# Substitutions in an antibody Fv directed at a nuclear transport factor 2 family protein

The target was a nuclear transport factor 2 family protein from *Sphingobacterium*.

Target sequence: MKDQIFKLEKAYWTGMENHDLETVTNLTYFPCVLASKNGPRIMTEDDFKKVFEQAEGMEMKVNKIDDVKFHNASDEVAVIAYRIELMHKVKGEEVISKCACSSTWLKIENTWKCIQHAEADIELE

Starting Fv, with heavy (HC) and light (LC) chains each numbered sequentially: VH: EVQLVESGGGLVQPDGSLRLSCAVSGYSLDDGRTWNWIRQTPGKGLEWVASVNSKGETYYNPSVKGRITISRDGSKNTFYLQMNSLRAEDTAVYYCAKLPLLSSSHPEDVWGQGTLVTVSS VL: DIQLTQSPSSLSASVGDRVTITCRASKSLEFGWVSYLNWYQQKPGRAPKLLIYAESILQSGVPSRFSGSGSGTHFTLTISSLQPEDFATYYCQQIFGDTGTFGQGTKVEIK

This is the structural model for those sequences.
């Protein structure tokens, strides 16, 4: 289960890197609960599409994901936490950000979907 | 100590050309992230003009694209602003600057003292 | 093109007052949990000086009475207790994507 959920989490990030709205929306249960330094938010599918549209032209890559923690509350509920390092481009120059993340996955009709994501301790390098 | 010194400002006729230079000392252009030209007109505040990155890629304010070119020469540790087809609205104090990227390495901004460009009518 | 609008254009305040300057962006400046917004101070006859980068990170050597906050399209610069040396014009700047647009500036005058 840990390896399965971690693969899903990575597939979610790969979808974000590639601006692949279809893949990311298929991995998400809406409404999805988010928490970040900007406060808590409940995101509908339409809200999520708007975020993707506003990010058009921006480039981000996942450099690594490590320090993975995992907890399955049941056969249908899993929580993963990890550190992630992202590369952003600002006028063609690479800028590194690091963050602690957590996601909750729920098994619905034999398909795992992300129902919650949180981000903390953002560092810029 | 890192220092930036502008030169090449002065009086120029409309439709004329002028080349500004920014000499960098105490720091290598090749180690910097972005090198910038910022101008300021009396009463109008700051306007970003152009940037060049460590790879030599250039970025321009749309208002000056086609008339103004930024370039760099790592062997002279100097970067430039070539200004062509000058207009009255190009009259300004021109600053060169090493400006921060969004980095946790505590980037420091360094500015020149500015050079005045006056386009006479 | 991203436009930045500062408010107010100018203000007068007494020493010790709390001063808040706002910057509104025409599109969200947030990407990957980073806000692409800087704040500068400029005194008459001088080059600008960076105060805050990435919305809220205080530049080294800047007094702790300066702080930045905001989200998405709305950003604030706060001076918690205005000092005589804080007489200056303040600018926000976005570095989202390939541009570097400045706001029009806010002039702060000490009564």
């Amino acid at each position: 289960m840990k390896d399965q959920i971690f693969k899903l989490e990575k597939a979610y990030w790969t979808g974000m890197e590639n601006h692949d709205l279809e893949t990311v929306t298929n991995l998400t249960y809406f409404p999805c609960v988010l928490a970040s330094k900007n406060g808590p938010r409940i995101m509908t599918e339409d809200d999520f599409k708007k975020v993707f549209e506003q990010a058009e032209g921006m480039e981000m890559k996942v450099n690594k994901i490590d320090d993975v923690k995992f907890h399955n509350a049941s056969d249908e509920v899993a929580v993963i936490a990890y550190r992630i390092e992202l590369m952003h481009k600002v006028k063609g120059e690479e800028v590194i950000s690091k963050c602690a993340c957590s996601s909750t996955w729920l098994k619905i009709e034999n398909t795992w979907k992300c129902i919650q994501h949180a981000e903390a301790d953002i560092e810029l390098e | 100590e890192v220092q930036l010194v502008e030169s090449g400002g002065g009086l120029v006729q409309p439709d004329g050309s002028l080349r500004l230079s920014c000499a960098v000392s105490g720091y290598s252009l090749d180690d910097g992230r972005t090198w910038n030209w910022i101008r300021q007109t009396p009463g109008k505040g700051l306007e970003w003009v152009a940037s060049v990155n460590s790879k030599g890629e250039t970025y321009y304010n749309p208002s000056v694209k086609g008339r103004i070119t930024i370039s760099r020469d790592g062997s002279k540790n100097t970067f430039y602003l070539q200004m062509n087809s000058l207009r009255a609205e190009d009259t300004a104090v021109y600053y060169c600057a090493k400006l921060p990227l969004l980095s946790s390495s505590h980037p420091e901004d360094v500015w020149g003292q500015g050079t005045l460009v006056t386009v006479s009518s | 093109d991203i436009q930045l609008t500062q408010s107010p254009s100018s203000l007068s305040a007494s020493v010790g007052d709390r001063v808040t300057i706002t910057c509104r962006a025409s599109k969200s400046l947030e990407f990957g949990w980073v806000s692409y917004l800087n704040w500068y101070q400029q005194k008459p006859g001088r080059a600008p000086k960076l105060l805050i980068y990435a919305e809220s990170i205080l530049q080294s050597g800047v007094p702790s009475r300066f702080s930045g906050s905001g989200s998405g399209t709305h950003f604030t610069l706060t001076i918690s207790s205005l000092q005589p040396e804080d007489f200056a014009t303040y600018y926000c700047q976005q570095i989202f994507g390939d541009t570097g647009t400045f706001g029009q500036g806010t002039k702060v005058e000490i009564k």

All structures and binding outcomes described here were computed rather than measured.

## HC Ser103Thr and LC Gly32Ser

HC Ser103 hydrogen-bonded to the backbone of target Glu125, while LC Gly32 grazed target His88. The mutant was far less likely to bind, by the model, and the starting design remained the incumbent. No reliable complex emerged to explain this, although the LC loop may need glycine's flexibility.

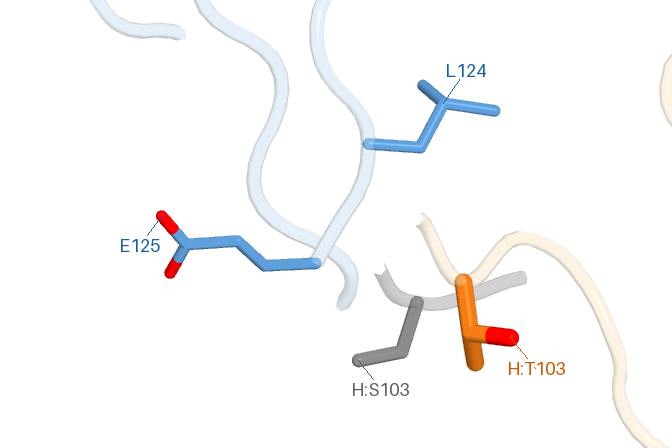
HC Ser103Thr beside target Leu124 and Glu125, with the old side chain gray, the new one orange and target residues blue. Dashes in these pictures mark polar contacts in a single prediction; the text counts only contacts that most of the models share.

## HC Asn53Lys and LC Phe31Arg

HC Asn53 hydrogen-bonded to the backbone of target Lys91, and LC Phe31 lay against target Ala55, Met58, Glu59 and Met60. The predicted effect was strongly negative, and the pair was discarded. The Fv could not be placed with confidence. Positive charge may be unwelcome beside Lys91, on the methionine-rich patch, or both.

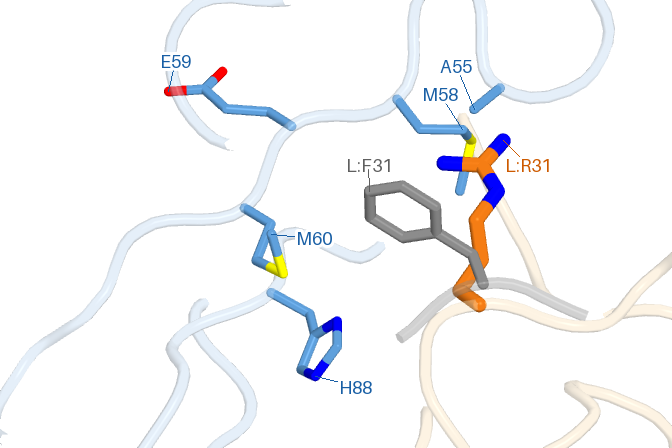
LC Phe31Arg, overlaid on the incumbent's pose, with target Ala55, Met58, Glu59, Met60 and His88.

## HC Asn53Phe and LC Phe96Trp

Besides its bond to target Lys91, HC Asn53 touched target Glu93, while LC Phe96 rested on target Met58. This mutant greatly underperformed the incumbent in silico. Its binding geometry was uncertain, but either larger side chain could have crowded the interface.

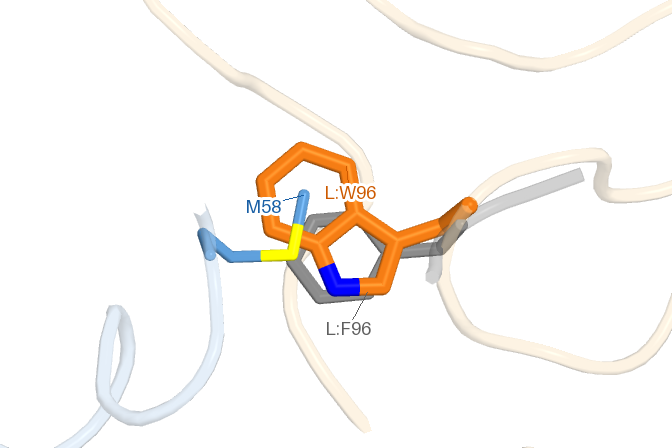
LC Phe96Trp, overlaid on the incumbent's pose, with target Met58.

## HC Ser54Ala and LC Phe31Arg

HC Ser54 hydrogen-bonded to target Glu93, and LC Phe31 covered the patch around target Met58. The substitutions were expected to hurt severely and were dropped. Again no dependable complex formed. The recurrence of LC Arg31 cast suspicion on it, though losing the serine hydroxyl may also have mattered.

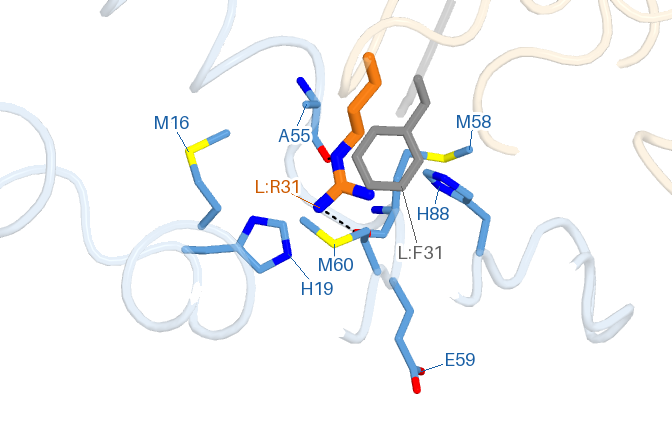
LC Phe31Arg among target residues including Ala55, Met58 and Met60.

## HC Ser51Thr and HC Ser103Ala

HC Ser51 contacted target Lys91, and HC Ser103 met the target's terminal Glu125. Predicted binding was essentially unchanged, so the incumbent stayed. HC Thr51 preserved the lysine contact, whereas HC Ala103 made no lasting contact, suggesting that the bond to Glu125 was dispensable.

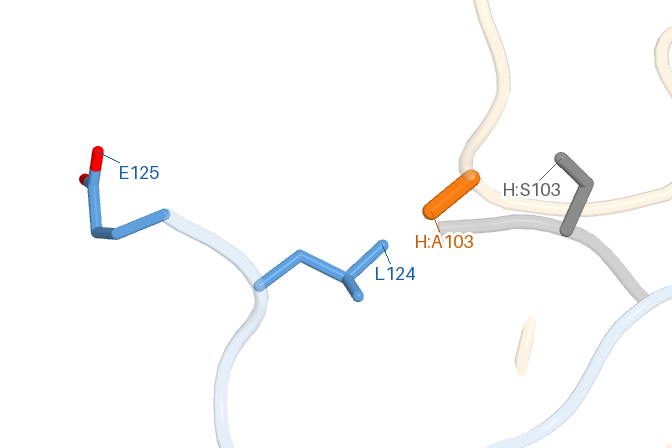
HC Ser103Ala near target Leu124 and Glu125.

## HC Thr34Leu and LC Trp33Phe

HC Thr34 only brushed target Lys91 and Glu93. LC Trp33 occupied a pocket lined by target Trp13, Ile84, Leu86, Cys99 and Ile122, and hydrogen-bonded to target Glu119. Together, the substitutions were predicted to strengthen binding greatly, and the mutant became the incumbent.

HC Leu34 now leaned on Lys91. LC Phe33 gave up the hydrogen bond but retained the pocket contacts and added target Cys101. Elsewhere, the LC Gly32 backbone bonded to target Ser97, and HC Leu102 reached target Val95. The smaller ring may have seated better, and leucine may suit the lysine's aliphatic stem, but their contributions could not be separated.

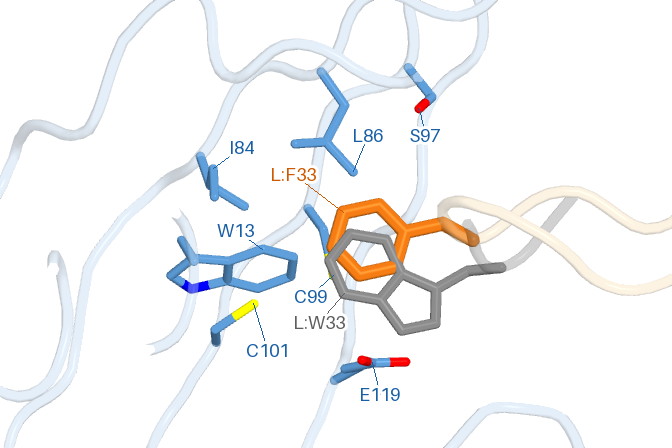
LC Trp33Phe among target residues including Trp13, Ile84, Leu86, Cys99, Cys101 and Glu119.

## HC Leu101Pro and LC Ile95Met

HC Leu101 lay across target Val90 and Glu93, and LC Ile95 also touched Val90. The model judged the mutant much less likely to bind, and it was set aside. HC Pro101 lost steady contact, while LC Met95 engaged target Lys91 instead. Reduced nonpolar cover over Val90 was a plausible cause.

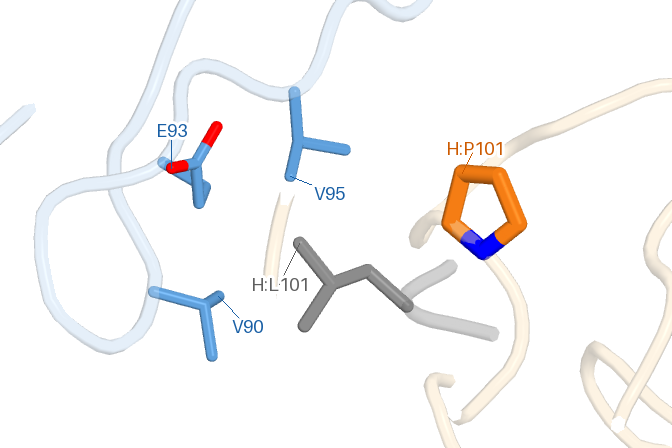
HC Leu101Pro with target Val90, Glu93 and Val95.

## HC Arg33Tyr and LC Phe33Leu

HC Arg33 formed a salt bridge with target Glu93 and bonded to the backbone of target Glu94, while LC Phe33 filled the pocket. The predicted effect was negative, leaving the incumbent in place. HC Tyr33 scarcely reached Glu93, and LC Leu33 no longer met target Ile84, Cys101 or Ile122. Either the lost charge pair or an underfilled pocket could account for this.

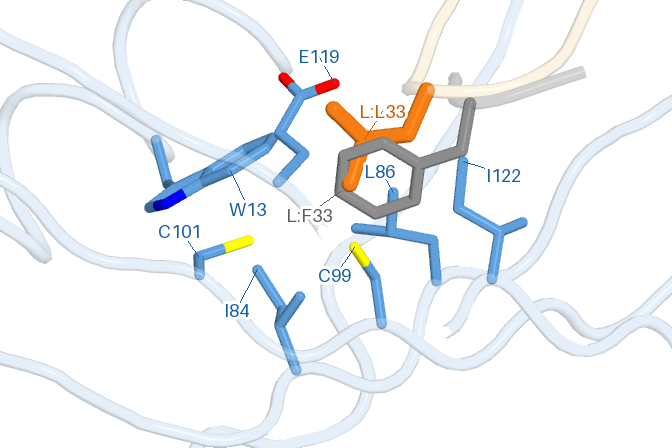
LC Phe33Leu among target residues including Trp13, Ile84, Cys101 and Ile122.

## HC Ser51Trp and HC Leu102Gly

HC Ser51 adjoined target Lys91, and HC Leu102 touched target Val95. The mutant roughly matched the incumbent in silico and was not adopted. HC Trp51 still contacted Lys91, though HC Trp48 and Tyr59 ceased to, and HC Gly102 had no stable partner. New LC contacts with target His88 may have offset these losses.

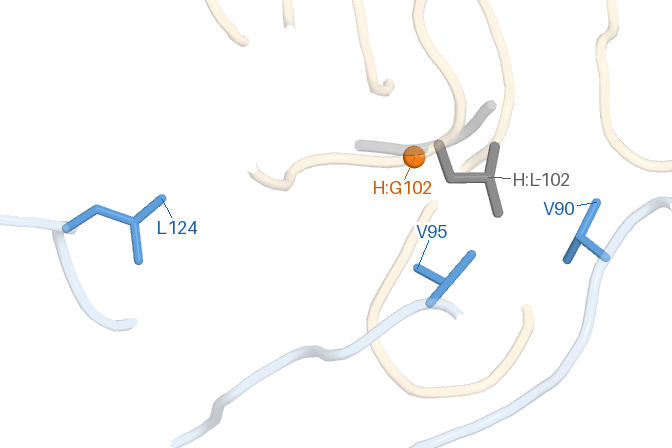
HC Leu102Gly with target Val90, Val95 and Leu124.

## HC Ser51Asn and HC Asn53Asp

Both original residues contacted target Lys91, and HC Asn53 also lay against target Glu93. Binding was predicted to weaken sharply, so neither substitution was kept. The model found no trustworthy arrangement. Aspartate's side chain cannot donate asparagine's hydrogen bond and might repel Glu93. A need for this amide would also fit the lysine and phenylalanine mutants, although none isolated it.

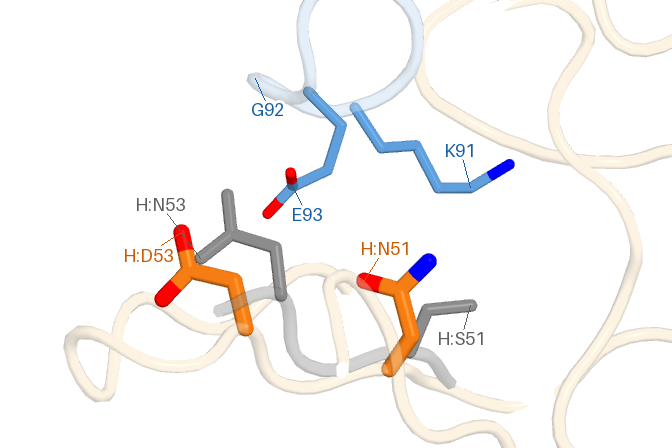
HC Ser51Asn and Asn53Asp, overlaid on the incumbent's pose, with target Lys91, Gly92 and Glu93.

## HC Glu57Gln and HC Leu101Asn

HC Glu57 made marginal contact with target Gly92, whereas HC Leu101 sat against target Val90 and Glu93. The mutant underperformed by a wide margin in silico and was rejected. Its placement was unresolved, but, as with proline, removing leucine's nonpolar contact seemed the likelier cause.

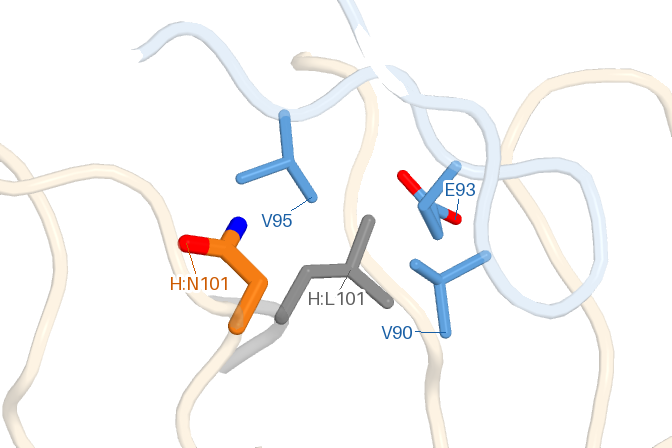
HC Leu101Asn with target Val90, Glu93 and Val95.

## LC Glu30Tyr and LC Ser35Asp

LC Glu30 made a salt bridge with target Lys37 and a hydrogen bond to target Asn38, and LC Ser35 hydrogen-bonded to the same lysine. These substitutions were expected to help, and both were carried forward.

LC Tyr30 lay along Lys37 and Asn38 and hydrogen-bonded to target Glu119, while LC Asp35 took over the salt bridge. The pair appeared complementary, preserving the charge pairing while restoring a hydrogen-bond donor to Glu119.

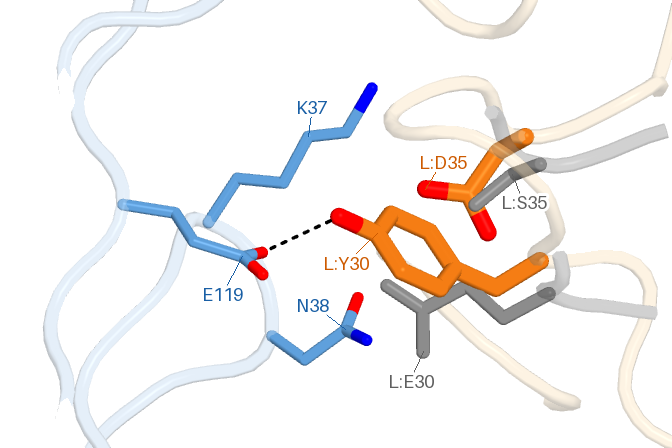
LC Glu30Tyr and Ser35Asp with target Lys37, Asn38 and Glu119.

## LC Tyr30His and LC Phe31Trp

LC Tyr30 spanned target Lys37, Asn38 and Glu119, and LC Phe31 touched the methionine patch and target His88. By the model, this mutant was less likely to bind, and the incumbent stood. LC His30 merely skimmed Asn38, LC Trp31 shifted toward target Met16 and His19, and LC Gly32 lost its bond to target Ser97. Histidine was perhaps too short, or tryptophan too bulky.

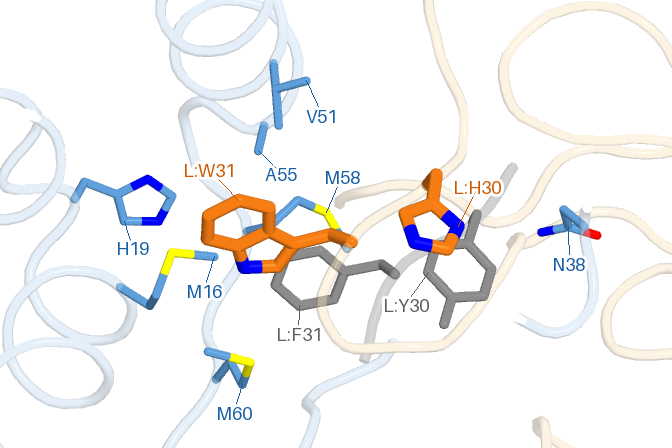
LC Tyr30His and Phe31Trp with target residues including Met16, His19, Asn38, Met58 and Met60.

## HC Tyr59Asn and LC Ile95Phe

HC Tyr59 hydrogen-bonded to the target backbone at Lys91 and Gly92, while LC Ile95 now made only glancing contact with target Val90 and Lys91. The pair was predicted to weaken binding and was not retained. LC Phe95 settled against Val90, but HC Asn59, though still touching Lys91, lacked the backbone bonds, probably because of its shorter reach.

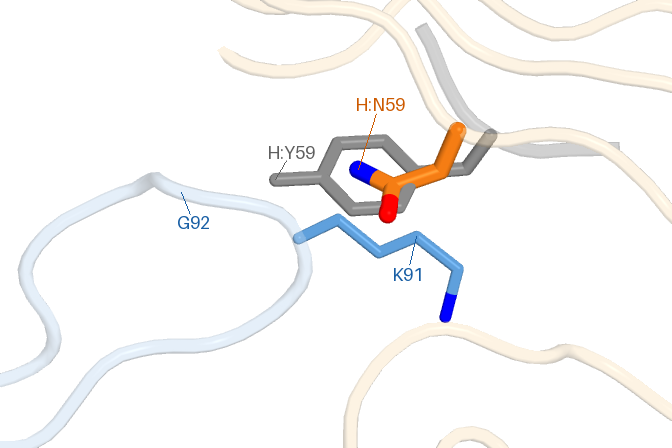
HC Tyr59Asn with target Lys91 and Gly92.

## HC Ser54Arg and LC Gly100Asp

HC Ser54 hydrogen-bonded to target Glu93, and LC Gly100 hardly contacted target Lys91. The mutant outperformed the incumbent in silico and replaced it. HC Arg54 kept the backbone hydrogen bond and added a salt bridge to Glu93, while LC Asp100 formed one with Lys91. Matching the charges on this target turn probably explained the gain, although neither substitution was tested alone.

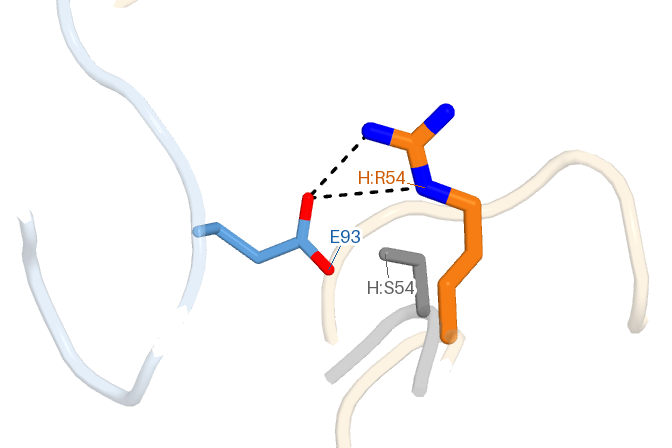
HC Ser54Arg with target Glu93.

## HC Arg33Lys and LC Phe31Pro

HC Arg33 engaged target Glu93 and the Glu94 backbone, and LC Phe31 covered the methionine patch. The predicted effect was strongly negative, and the incumbent was retained. HC Lys33 touched Glu93 without the salt bridge or the bond to Glu94. LC Pro31 made no persistent contact, and LC Gly32 lost its bond to target Ser97. Proline may have distorted the loop, and lysine's charge apparently could not replace arginine's geometry.

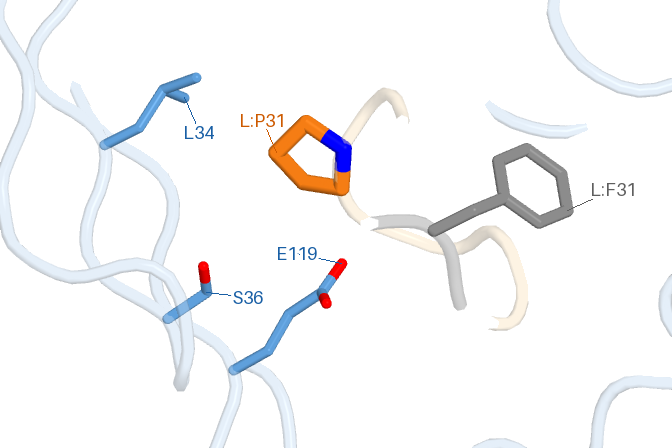
LC Phe31Pro, with the incumbent overlaid on the mutant's pose, near target Leu34, Ser36 and Glu119.

## The resulting design and what the predictions favor

The best design combined HC Thr34Leu and Ser54Arg with LC Glu30Tyr, Trp33Phe, Ser35Asp and Gly100Asp. Its interface was confidently modelled, and it far outperformed the starting Fv in silico.

Final sequence: VH: EVQLVESGGGLVQPDGSLRLSCAVSGYSLDDGRLWNWIRQTPGKGLEWVASVNRKGETYYNPSVKGRITISRDGSKNTFYLQMNSLRAEDTAVYYCAKLPLLSSSHPEDVWGQGTLVTVSS VL: DIQLTQSPSSLSASVGDRVTITCRASKSLYFGFVDYLNWYQQKPGRAPKLLIYAESILQSGVPSRFSGSGSGTHFTLTISSLQPEDFATYYCQQIFGDTDTFGQGTKVEIK

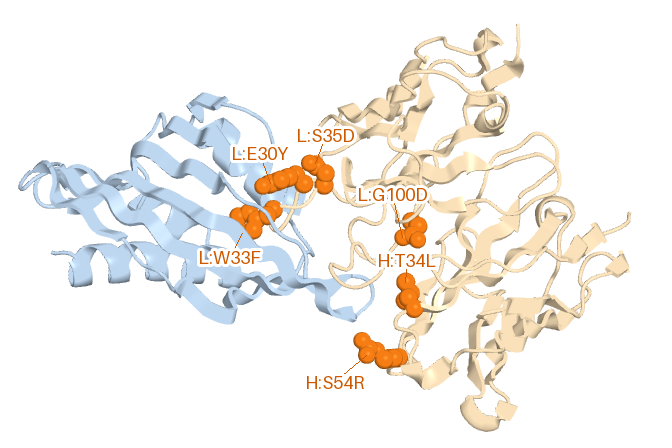
The final complex, with the target pale blue, the binder pale orange and side chains that differ from the start as orange spheres.

Because substitutions came in pairs, preferences at single positions remain inferences. On the target's nonpolar surfaces, the predictions favor phenylalanine at LC 33, in the pocket around Trp13, and at LC 31, over Met58 and Met60, with glycine between them. Nearby, they favor LC Tyr30 reaching target Glu119 and LC Asp35 pairing with target Lys37.

Around target Val90 to Glu93, they favor complementary charges: arginines at HC 33 and 54 for Glu93, and aspartate at LC 100 for Lys91. Leucines at HC 34 and 101 supply nonpolar contact, while HC Asn53 and Tyr59 hydrogen-bond to the target backbone.

HC 51 appeared to tolerate threonine or tryptophan, HC 102 glycine and HC 103 alanine, without predicted gain. The predictions disfavor replacing HC Arg33, Asn53 or Leu101, shortening HC Tyr59, shrinking LC Phe33 to leucine, and placing positive charge, extra bulk or proline at LC 31.